Client: Which surface of the target, a DUF3168 domain-containing protein from a Verrucomicrobiota bacterium, does this nanobody cover?

The target is: MPETTTSGEQILEAVVAGPDGANRLFTVTGAANVQILASGDPDPVNPTWTFLVGPTLTRGQFYRAIAAASVASQGVSKRGVPSDYTVQINSVEADWDDESERVEVRVELFLSSSRATVNVNQLRYWVTILAQI

The starting nanobody is: QVQLQESGGGLVQPGGSLRLSCAASGFTFSDKTMSWVRQAPGEGREWVSYIKRSGDKKYYADSVKGRFTIARDNVKNTLYLLMDSLKSDDTAVYYCARVEPGGIYWEQHLKYDVWGQGTQVTVSS

The two are predicted to dock like this:
């Protein structure tokens, strides 16, 4: 499935003091529904996933975003003798995307296994966005 | 009318360098994310690198990090790939591609709506 969806997005918004006066703070949470299937056997792999969150902002409105994410849903298919596997988030970046005018979250995973196939089906994200009014 | 035309491929020894160019016409180049994708003989297409429309954000496949540099010239409507420290595993047809506008990317599975014809890069002793 080439399409990726997000679901359950919630946005809290507040007015906060900033370096150049009053700003708008958004806290955005939700899920990114992914289908990453990899073995990472014999060599680990680093799939990178991106998705858009939060409101549309102009270039002049956007100041900064930071994000965290976690694996919310995963599965393992074993191919024989019991084995180990690793699913890890290496990095989470958030920045304004000029093509969509929304914040883009970029998540790099690390997948490794021995005699197994790992799938990651859902990431849950938390993003803080600082914007001018 | 939309066209992407690659050039700059050729035969090179291991450790050598090449610069690929991709001339774009028929669309507003400066508004589009652009990508390089390669295909080795008998294999599927492999994403190499992409660059966001301003040139400020550049991303690379692990296999080419530190050796390849993507760049764009929005005045000349040209995308570049500077390839250094070339290896035999880099032998492939290299395609310039326009990334389809959209919200969500999986870098190994980006969607492309325009492709060039490709340029052959051969790294051999």
């Amino acid at each position: 499935m080439p399409e990726t969806t997000t679901s359950g997005e919630q946005i809290l918004e507040a007015v906060v003091a900033g370096p150049d006066g009053a700003n708008r703070l958004f806290t955005v949470t939700g899920a990114a529904n992914v289908q990453i299937l990899a073995s990472g056997d014999p060599d680990p792999v680093n799939p990178t996933w991106t998705f858009l969150v939060g409101p549309t902002l102009t270039r002049g409105q956007f100041y900064r975003a930071i994000a965290a994410a976690s694996v919310a849903s995963q599965g393992v298919s074993k191919r024989g003798v019991p084995s180990d596997y690793t699913v890890q988030i290496n990095s989470v970046e958030a920045d304004w995307d000029d093509e969509s005018e929304r914040v883009e979250v970029r998540v790099e995973l690390f997948l490794s296994s021995s005699r197994a196939t790992v799938n990651v089906n859902q990431l849950r994200y938390w993003v803080t966005i600082l914007a001018q009014i | 009318q939309v066209q992407l035309q690659e050039s700059g491929g050729g035969l090179v020894q291991p450790g050598g360098s090449l610069r690929l160019s991709c001339a774009a016409s028929g669309f507003t180049f400066s508004d589009k994310t652009m990508s390089w994708v390669r295909q080795a003989p008998g294999e599927g297409r492999e994403w190499v690198s992409y660059i966001k429309r301003s040139g400020d954000k550049k991303y690379y496949a692990d296999s080419v990090k530190g050796r390849f540099t993507i760049a764009r010239d929005n005045v000349k409507n040209t995308l570049y790939l500077l390839m250094d420290s070339l290896k035999s595993d880099d032998t492939a047809v290299y395609y310039c591609a326009r990334v389809e506008p959209g919200g969500i990317y999986w870098e190994q599975h980006l969607k492309y709506d325009v492709w060039g014809q490709g340029t052959q890069v051969t790294v051999s002793s």

Consultant: The modelled site spans several strands and their adjoining loops. Every structure and binding outcome here is a prediction, with no measurement behind it. Residues are numbered sequentially along each chain, not by an antibody scheme.

Client: Is D31P, in CDR1, predicted to improve on the start?

Consultant: No, it is a step backward. Neither design settles into a reliable pose, so contacts cannot explain why. Asp31 stays.

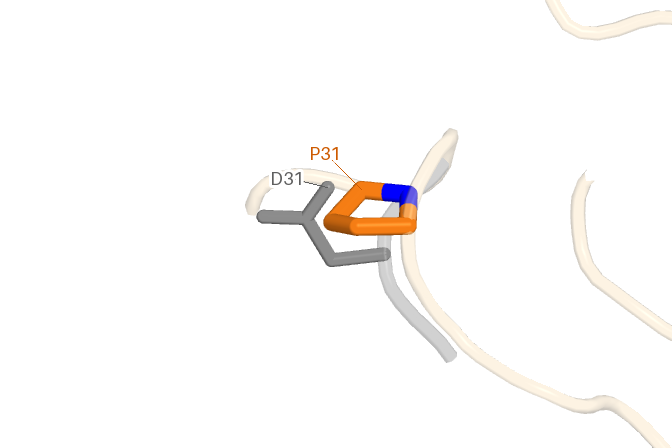
D31P has no target residue near enough to draw; close-ups show the old side chain in gray, the new in orange and target residues in blue. Here and below, any dashes link polar atoms that lie close in one sampled model; the description keeps to bonds found in a majority of the models.

Client: What is the expected outcome of G103E, in CDR3?

Consultant: Probably much improved binding, making this the best design so far. A credible pose appears, in which Glu103 rests against target Leu52, shares a backbone hydrogen bond with it and forms a salt bridge with target Arg102. Glycine offers no charge, and its flexibility may also make backbone pairing costlier. The change carries forward.

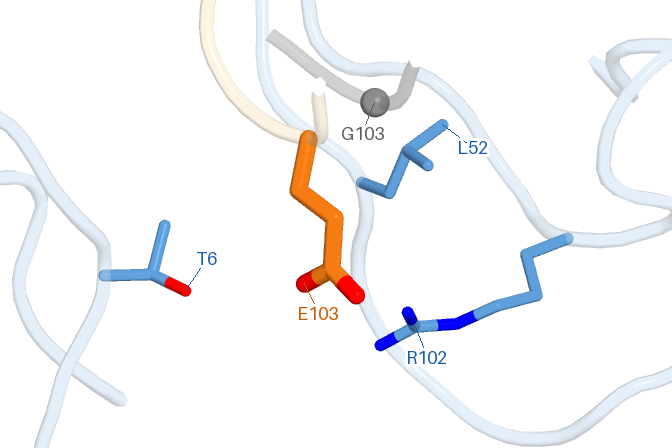
G103E with target Thr6, Leu52 and Arg102.

Client: Should R53Y, in CDR2, count as a gain in binding?

Consultant: No, it is a large predicted loss. Arg53 lies against target Asp98 and Glu99 and hydrogen-bonds to the Asp98 backbone. Tyrosine keeps only the Glu99 contact, though binder Trp106 now reaches target Gln35. This acidic loop seems to prefer a positive side chain.

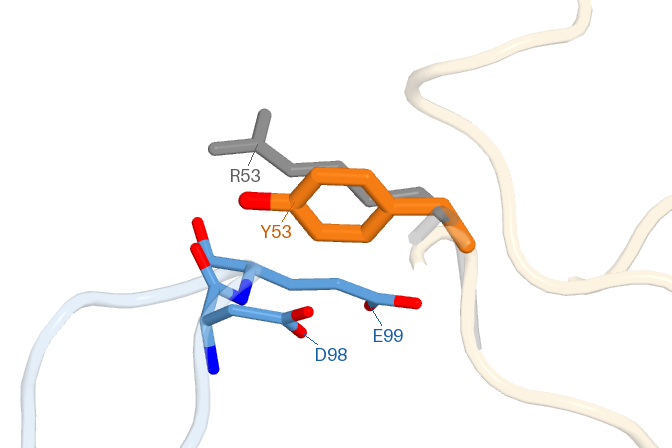
R53Y with target Asp98 and Glu99.

Client: Does K52Y, next door, hurt binding?

Consultant: Yes, badly, in the predictions. Lys52 forms salt bridges with target Asp97 and Glu104, and with tyrosine no dependable pose remains. A bulky, neutral ring presumably cannot replace a charge shared between acids.

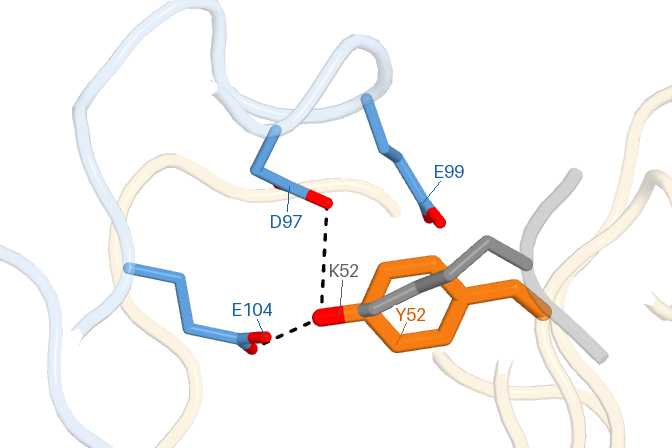
K52Y with target Asp97, Glu99 and Glu104.

Client: Could T33Y, in CDR1, boost affinity?

Consultant: No, it is expected to reduce it. Thr33 hydrogen-bonds to target Glu99, whereas tyrosine only grazes that residue and Asp97. Binder Trp106 gains contact with target Ile36, but binder Arg53, Lys57 and Glu103 each lose an interaction, suggesting that the ring nudges the interface out of place.

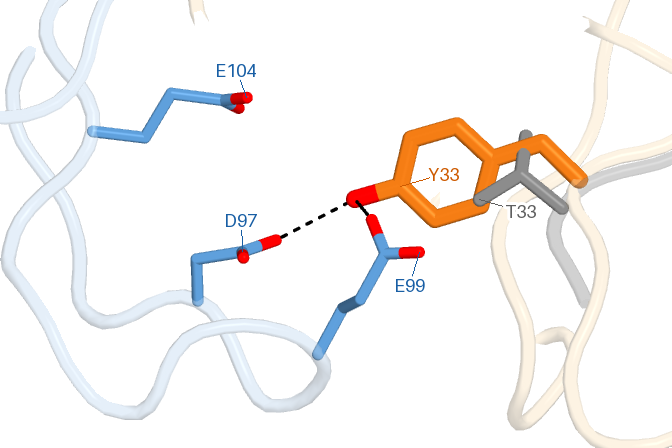
T33Y with target Asp97, Glu99 and Glu104.

Client: Would K57A, in CDR2, leave binding unaffected?

Consultant: No, predicted binding drops. Lys57 lies along target Asp95, forms a salt bridge with it and hydrogen-bonds to the backbone of target Trp96. Alanine, short and uncharged, holds no lasting contact.

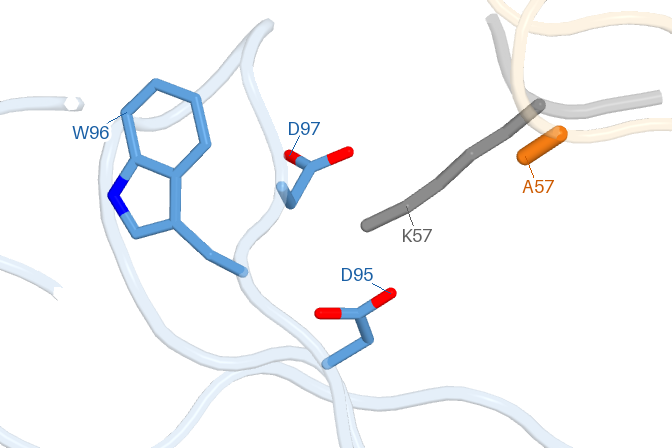
K57A with target Asp95, Trp96 and Asp97.

Client: Is K57L predicted to beat the best design so far?

Consultant: No, it falls behind. Leucine merely brushes target Asp95 through Asp98, and a new hydrogen bond from the binder's Ser54 backbone to Asp98 does not compensate. Hydrophobic bulk apparently cannot stand in for lysine's charged tip.

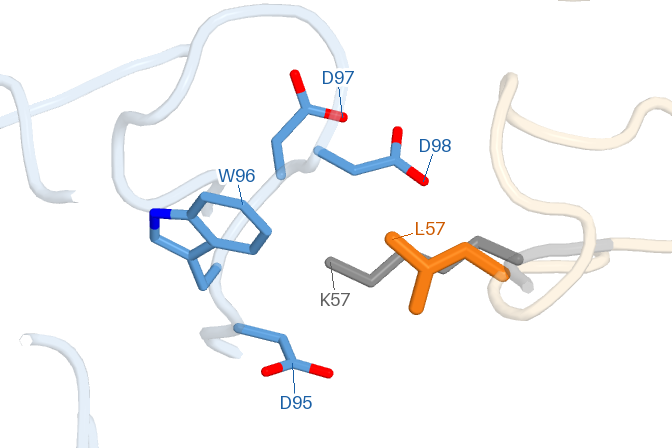
K57L with target Asp95 through Asp98.

Client: What should we expect from K57N?

Consultant: Probably diminished binding. Asparagine skims the same target stretch, and binder Ser54 gains the same backbone bond. Polarity without lysine's reach and charge seems insufficient, so Lys57 stays.

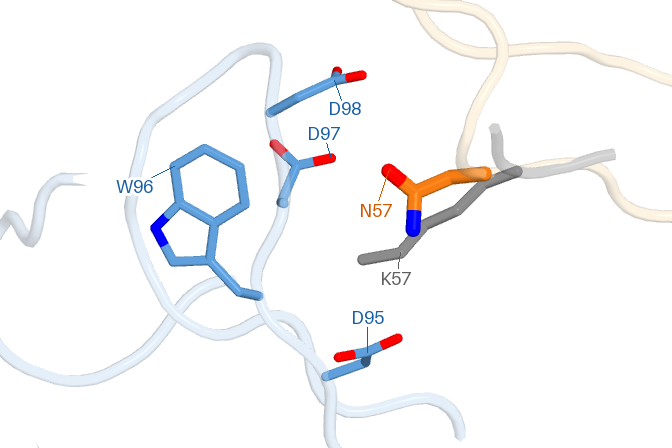
K57N with target Asp95 through Asp98.

Client: Should E103R be considered a gain-of-binding change?

Consultant: No, computed binding falls sharply, and the pose becomes uncertain. Arginine puts a positive charge where glutamate pairs with target Arg102, so repulsion is a plausible cause. Glu103 stays.

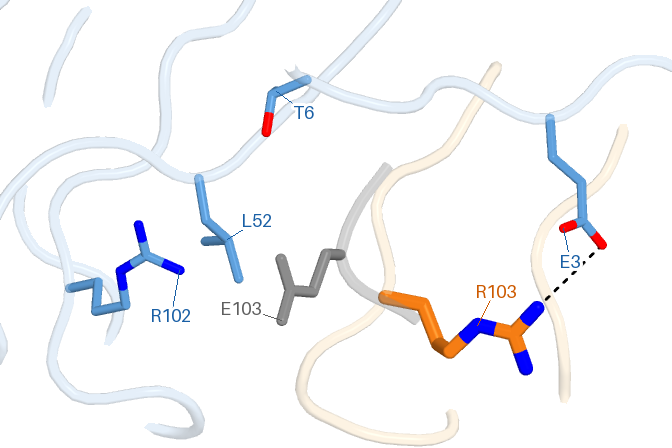
E103R with target Glu3, Thr6, Leu52 and Arg102.

Client: Does P101H, in CDR3, hurt binding?

Consultant: No, it is predicted to help, and it joins G103E in the best design so far. Proline has no stable target contact, and histidine only just reaches target Glu99. However, binder Tyr105 now rests on target Thr50 and hydrogen-bonds to target Glu104. The benefit may be indirect, with the loop settling better without proline's backbone constraint.

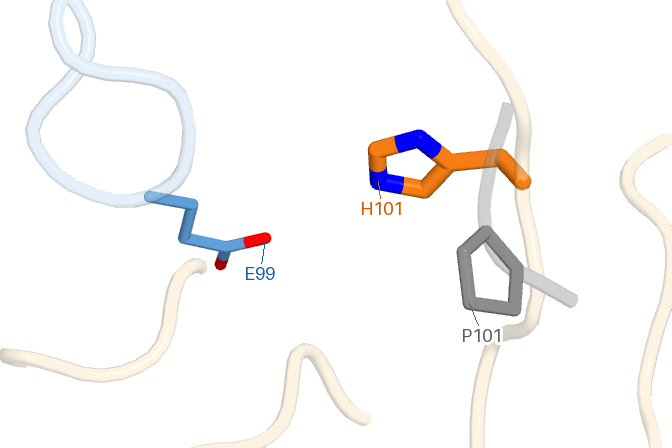
P101H with target Glu99.

Client: Could E107W, also in CDR3, strengthen binding?

Consultant: No, it is expected to weaken it greatly. Glu107 sits against target Thr48, pairs with its backbone and forms a salt bridge with target Arg106. Tryptophan keeps the Thr48 contacts, spreads over target Trp49, Thr50 and Arg106, and hydrogen-bonds to Thr50. But the salt bridge goes, and binder Trp106 leaves target Pro47. Those losses seem to outweigh the extra packing.

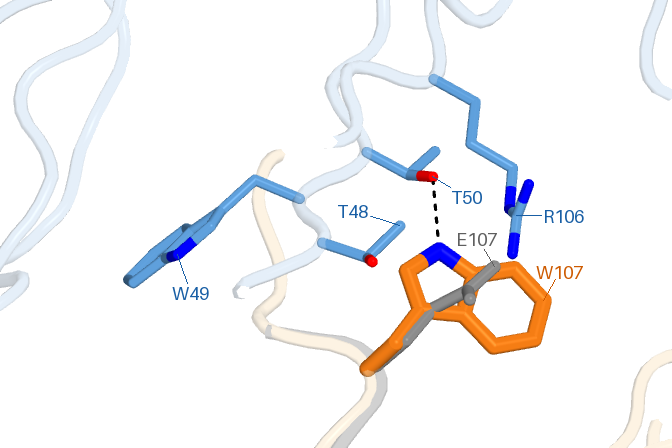
E107W with target Thr48, Trp49, Thr50 and Arg106.

Client: With binder His101 in place, would K57N leave binding unaffected?

Consultant: No, modelled binding drops steeply. Asparagine now hydrogen-bonds to target Asp95, but lacks lysine's salt bridge and its bond to target Trp96. Binder Arg53 also loses a backbone hydrogen bond to target Glu99. New links from binder Ser54 to target Asp98, and from binder Asp56 to target Arg59, do not rescue the design.

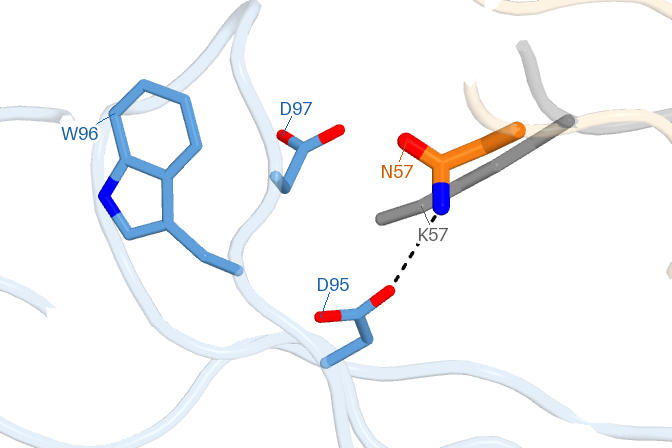
K57N with target Asp95, Trp96 and Asp97.

Client: Is W106L, in CDR3, predicted to be an improvement?

Consultant: Yes, and it carries forward into the best design so far. Both side chains nestle against target Pro47 and Trp49, so the contacts alone do not explain the gain. The smaller leucine may fit this hydrophobic patch more easily.

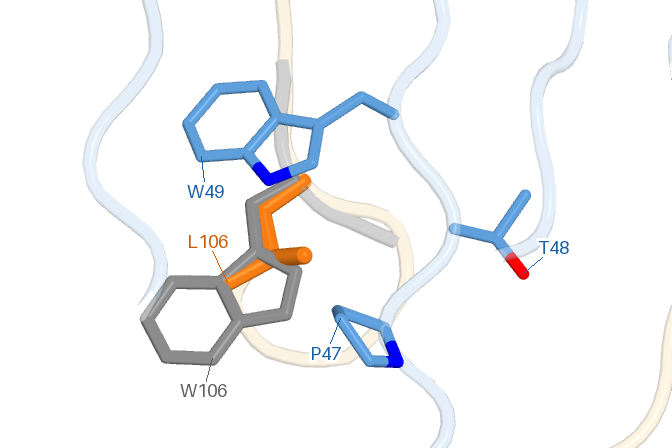
W106L with target Pro47, Thr48 and Trp49.

Client: What is the expected outcome of T33S?

Consultant: Probably much weaker binding. Serine keeps threonine's hydrogen bond to target Glu99, leaving no obvious cause. Threonine's methyl group may help orient the hydroxyl or support nearby residues, so Thr33 stays.

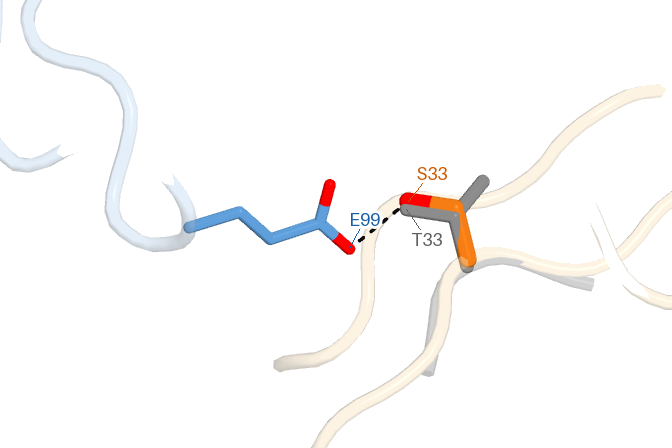
T33S with target Glu99.

Client: Does E107R count as a gain in binding?

Consultant: No, it is a heavy predicted loss. Arginine preserves the contacts with target Thr48 but brings a like charge beside target Arg106. New hydrogen bonds from binder Thr33 and Tyr59, to target Glu99 and Arg106 respectively, do not offset this. Together with E107W, it suggests that glutamate's salt bridge matters.

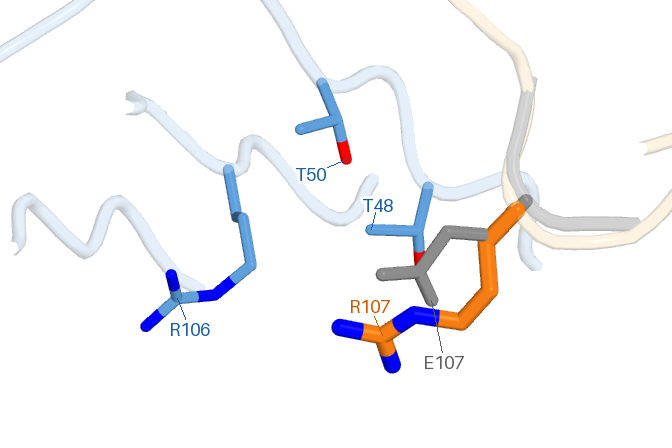
E107R with target Thr48, Thr50 and Arg106.

Client: Does K52H harm binding?

Consultant: Yes, the predicted harm is severe, and no trustworthy pose emerges. Histidine is shorter than lysine and mostly neutral, so, like tyrosine, it probably cannot bridge target Asp97 and Glu104.

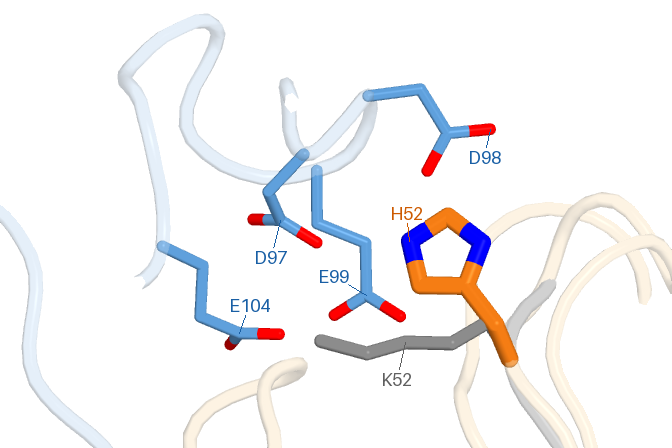
K52H, laid onto the earlier design's pose, with target Asp97, Asp98, Glu99 and Glu104.

Client: Could L106F boost affinity?

Consultant: No, computed affinity is far lower. Phenylalanine keeps leucine's contacts with target Pro47 and Trp49 and adds target Pro2, so no lost contact accounts for it. Since leucine also beats tryptophan, the patch may suit a compact aliphatic group better than a rigid ring.

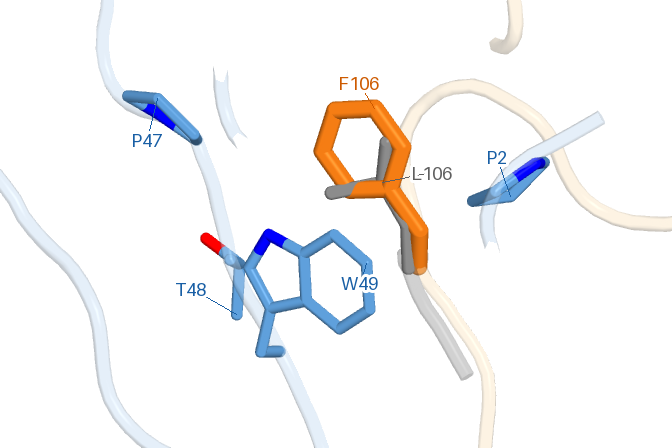
L106F with target Pro2, Pro47, Thr48 and Trp49.

Client: Is it true that I104H, in CDR3, would leave binding unaffected?

Consultant: No, predicted binding falls a long way. Ile104 tucks against target Thr5, Trp49 and Phe51. Histidine meets target Thr4 through Thr6 and Phe51, and hydrogen-bonds to Thr6, but loses Trp49. A polar ring is probably a poor substitute for hydrophobic packing between these aromatics.

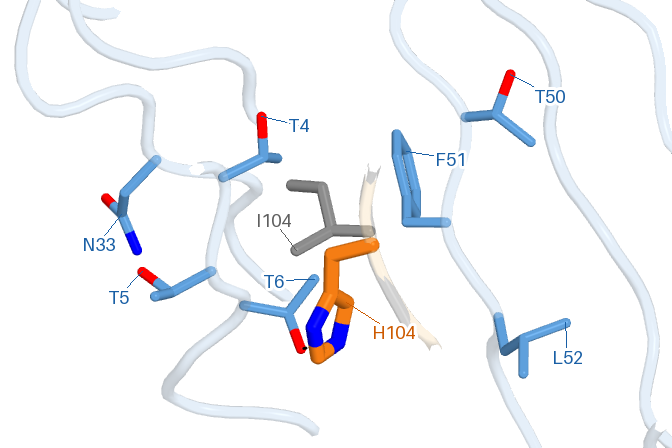
I104H with target residues including Thr4, Thr5, Thr6 and Phe51.

Client: Which design comes out best overall?

Consultant: The one combining G103E, P101H and W106L. It is predicted to bind far better than the start, with a confidently modelled interface.

Its sequence is: QVQLQESGGGLVQPGGSLRLSCAASGFTFSDKTMSWVRQAPGEGREWVSYIKRSGDKKYYADSVKGRFTIARDNVKNTLYLLMDSLKSDDTAVYYCARVEHGEIYLEQHLKYDVWGQGTQVTVSS

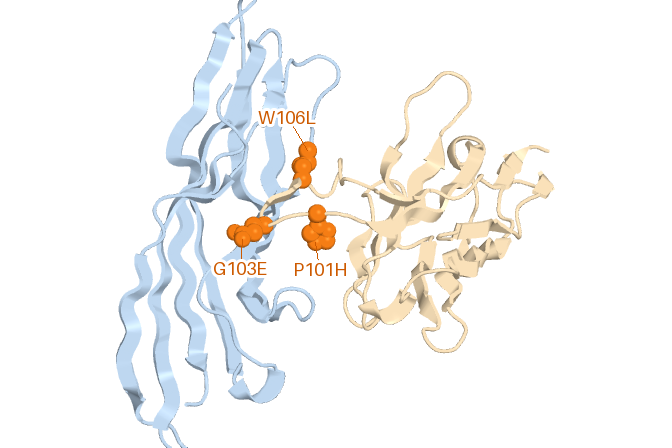
The whole final complex, with the target pale blue, the binder pale orange and the side chains changed by G103E, P101H and W106L as orange spheres.

Client: So what does this target want from a binder?

Consultant: The predictions favor a CDR3 that runs alongside a target strand, with binder Glu103, Tyr105 and Glu107 pairing backbone to backbone with target Leu52, Thr50 and Thr48. Binder Gln108 adds hydrogen bonds to the target backbone at Asn46 and Thr48. The glutamates at 103 and 107 supply negative charges for target Arg102 and Arg106. Between them, aliphatic Ile104 and Leu106 suit the patch formed by target Pro47, Trp49 and Phe51. Histidine is preferred to proline at binder position 101, perhaps for the loop's shape.

In CDR2, they favor long, positive side chains: Lys52 for target Asp97 and Glu104, Arg53 for target Asp98 and Glu99, and Lys57 for target Asp95. In CDR1, Thr33 suits target Glu99 better than either serine or tyrosine does.

They argue against removing or reversing those paired charges, putting aromatic rings at binder position 106 or histidine at 104, and trading a matched charge or hydrophobic fit for extra contacts.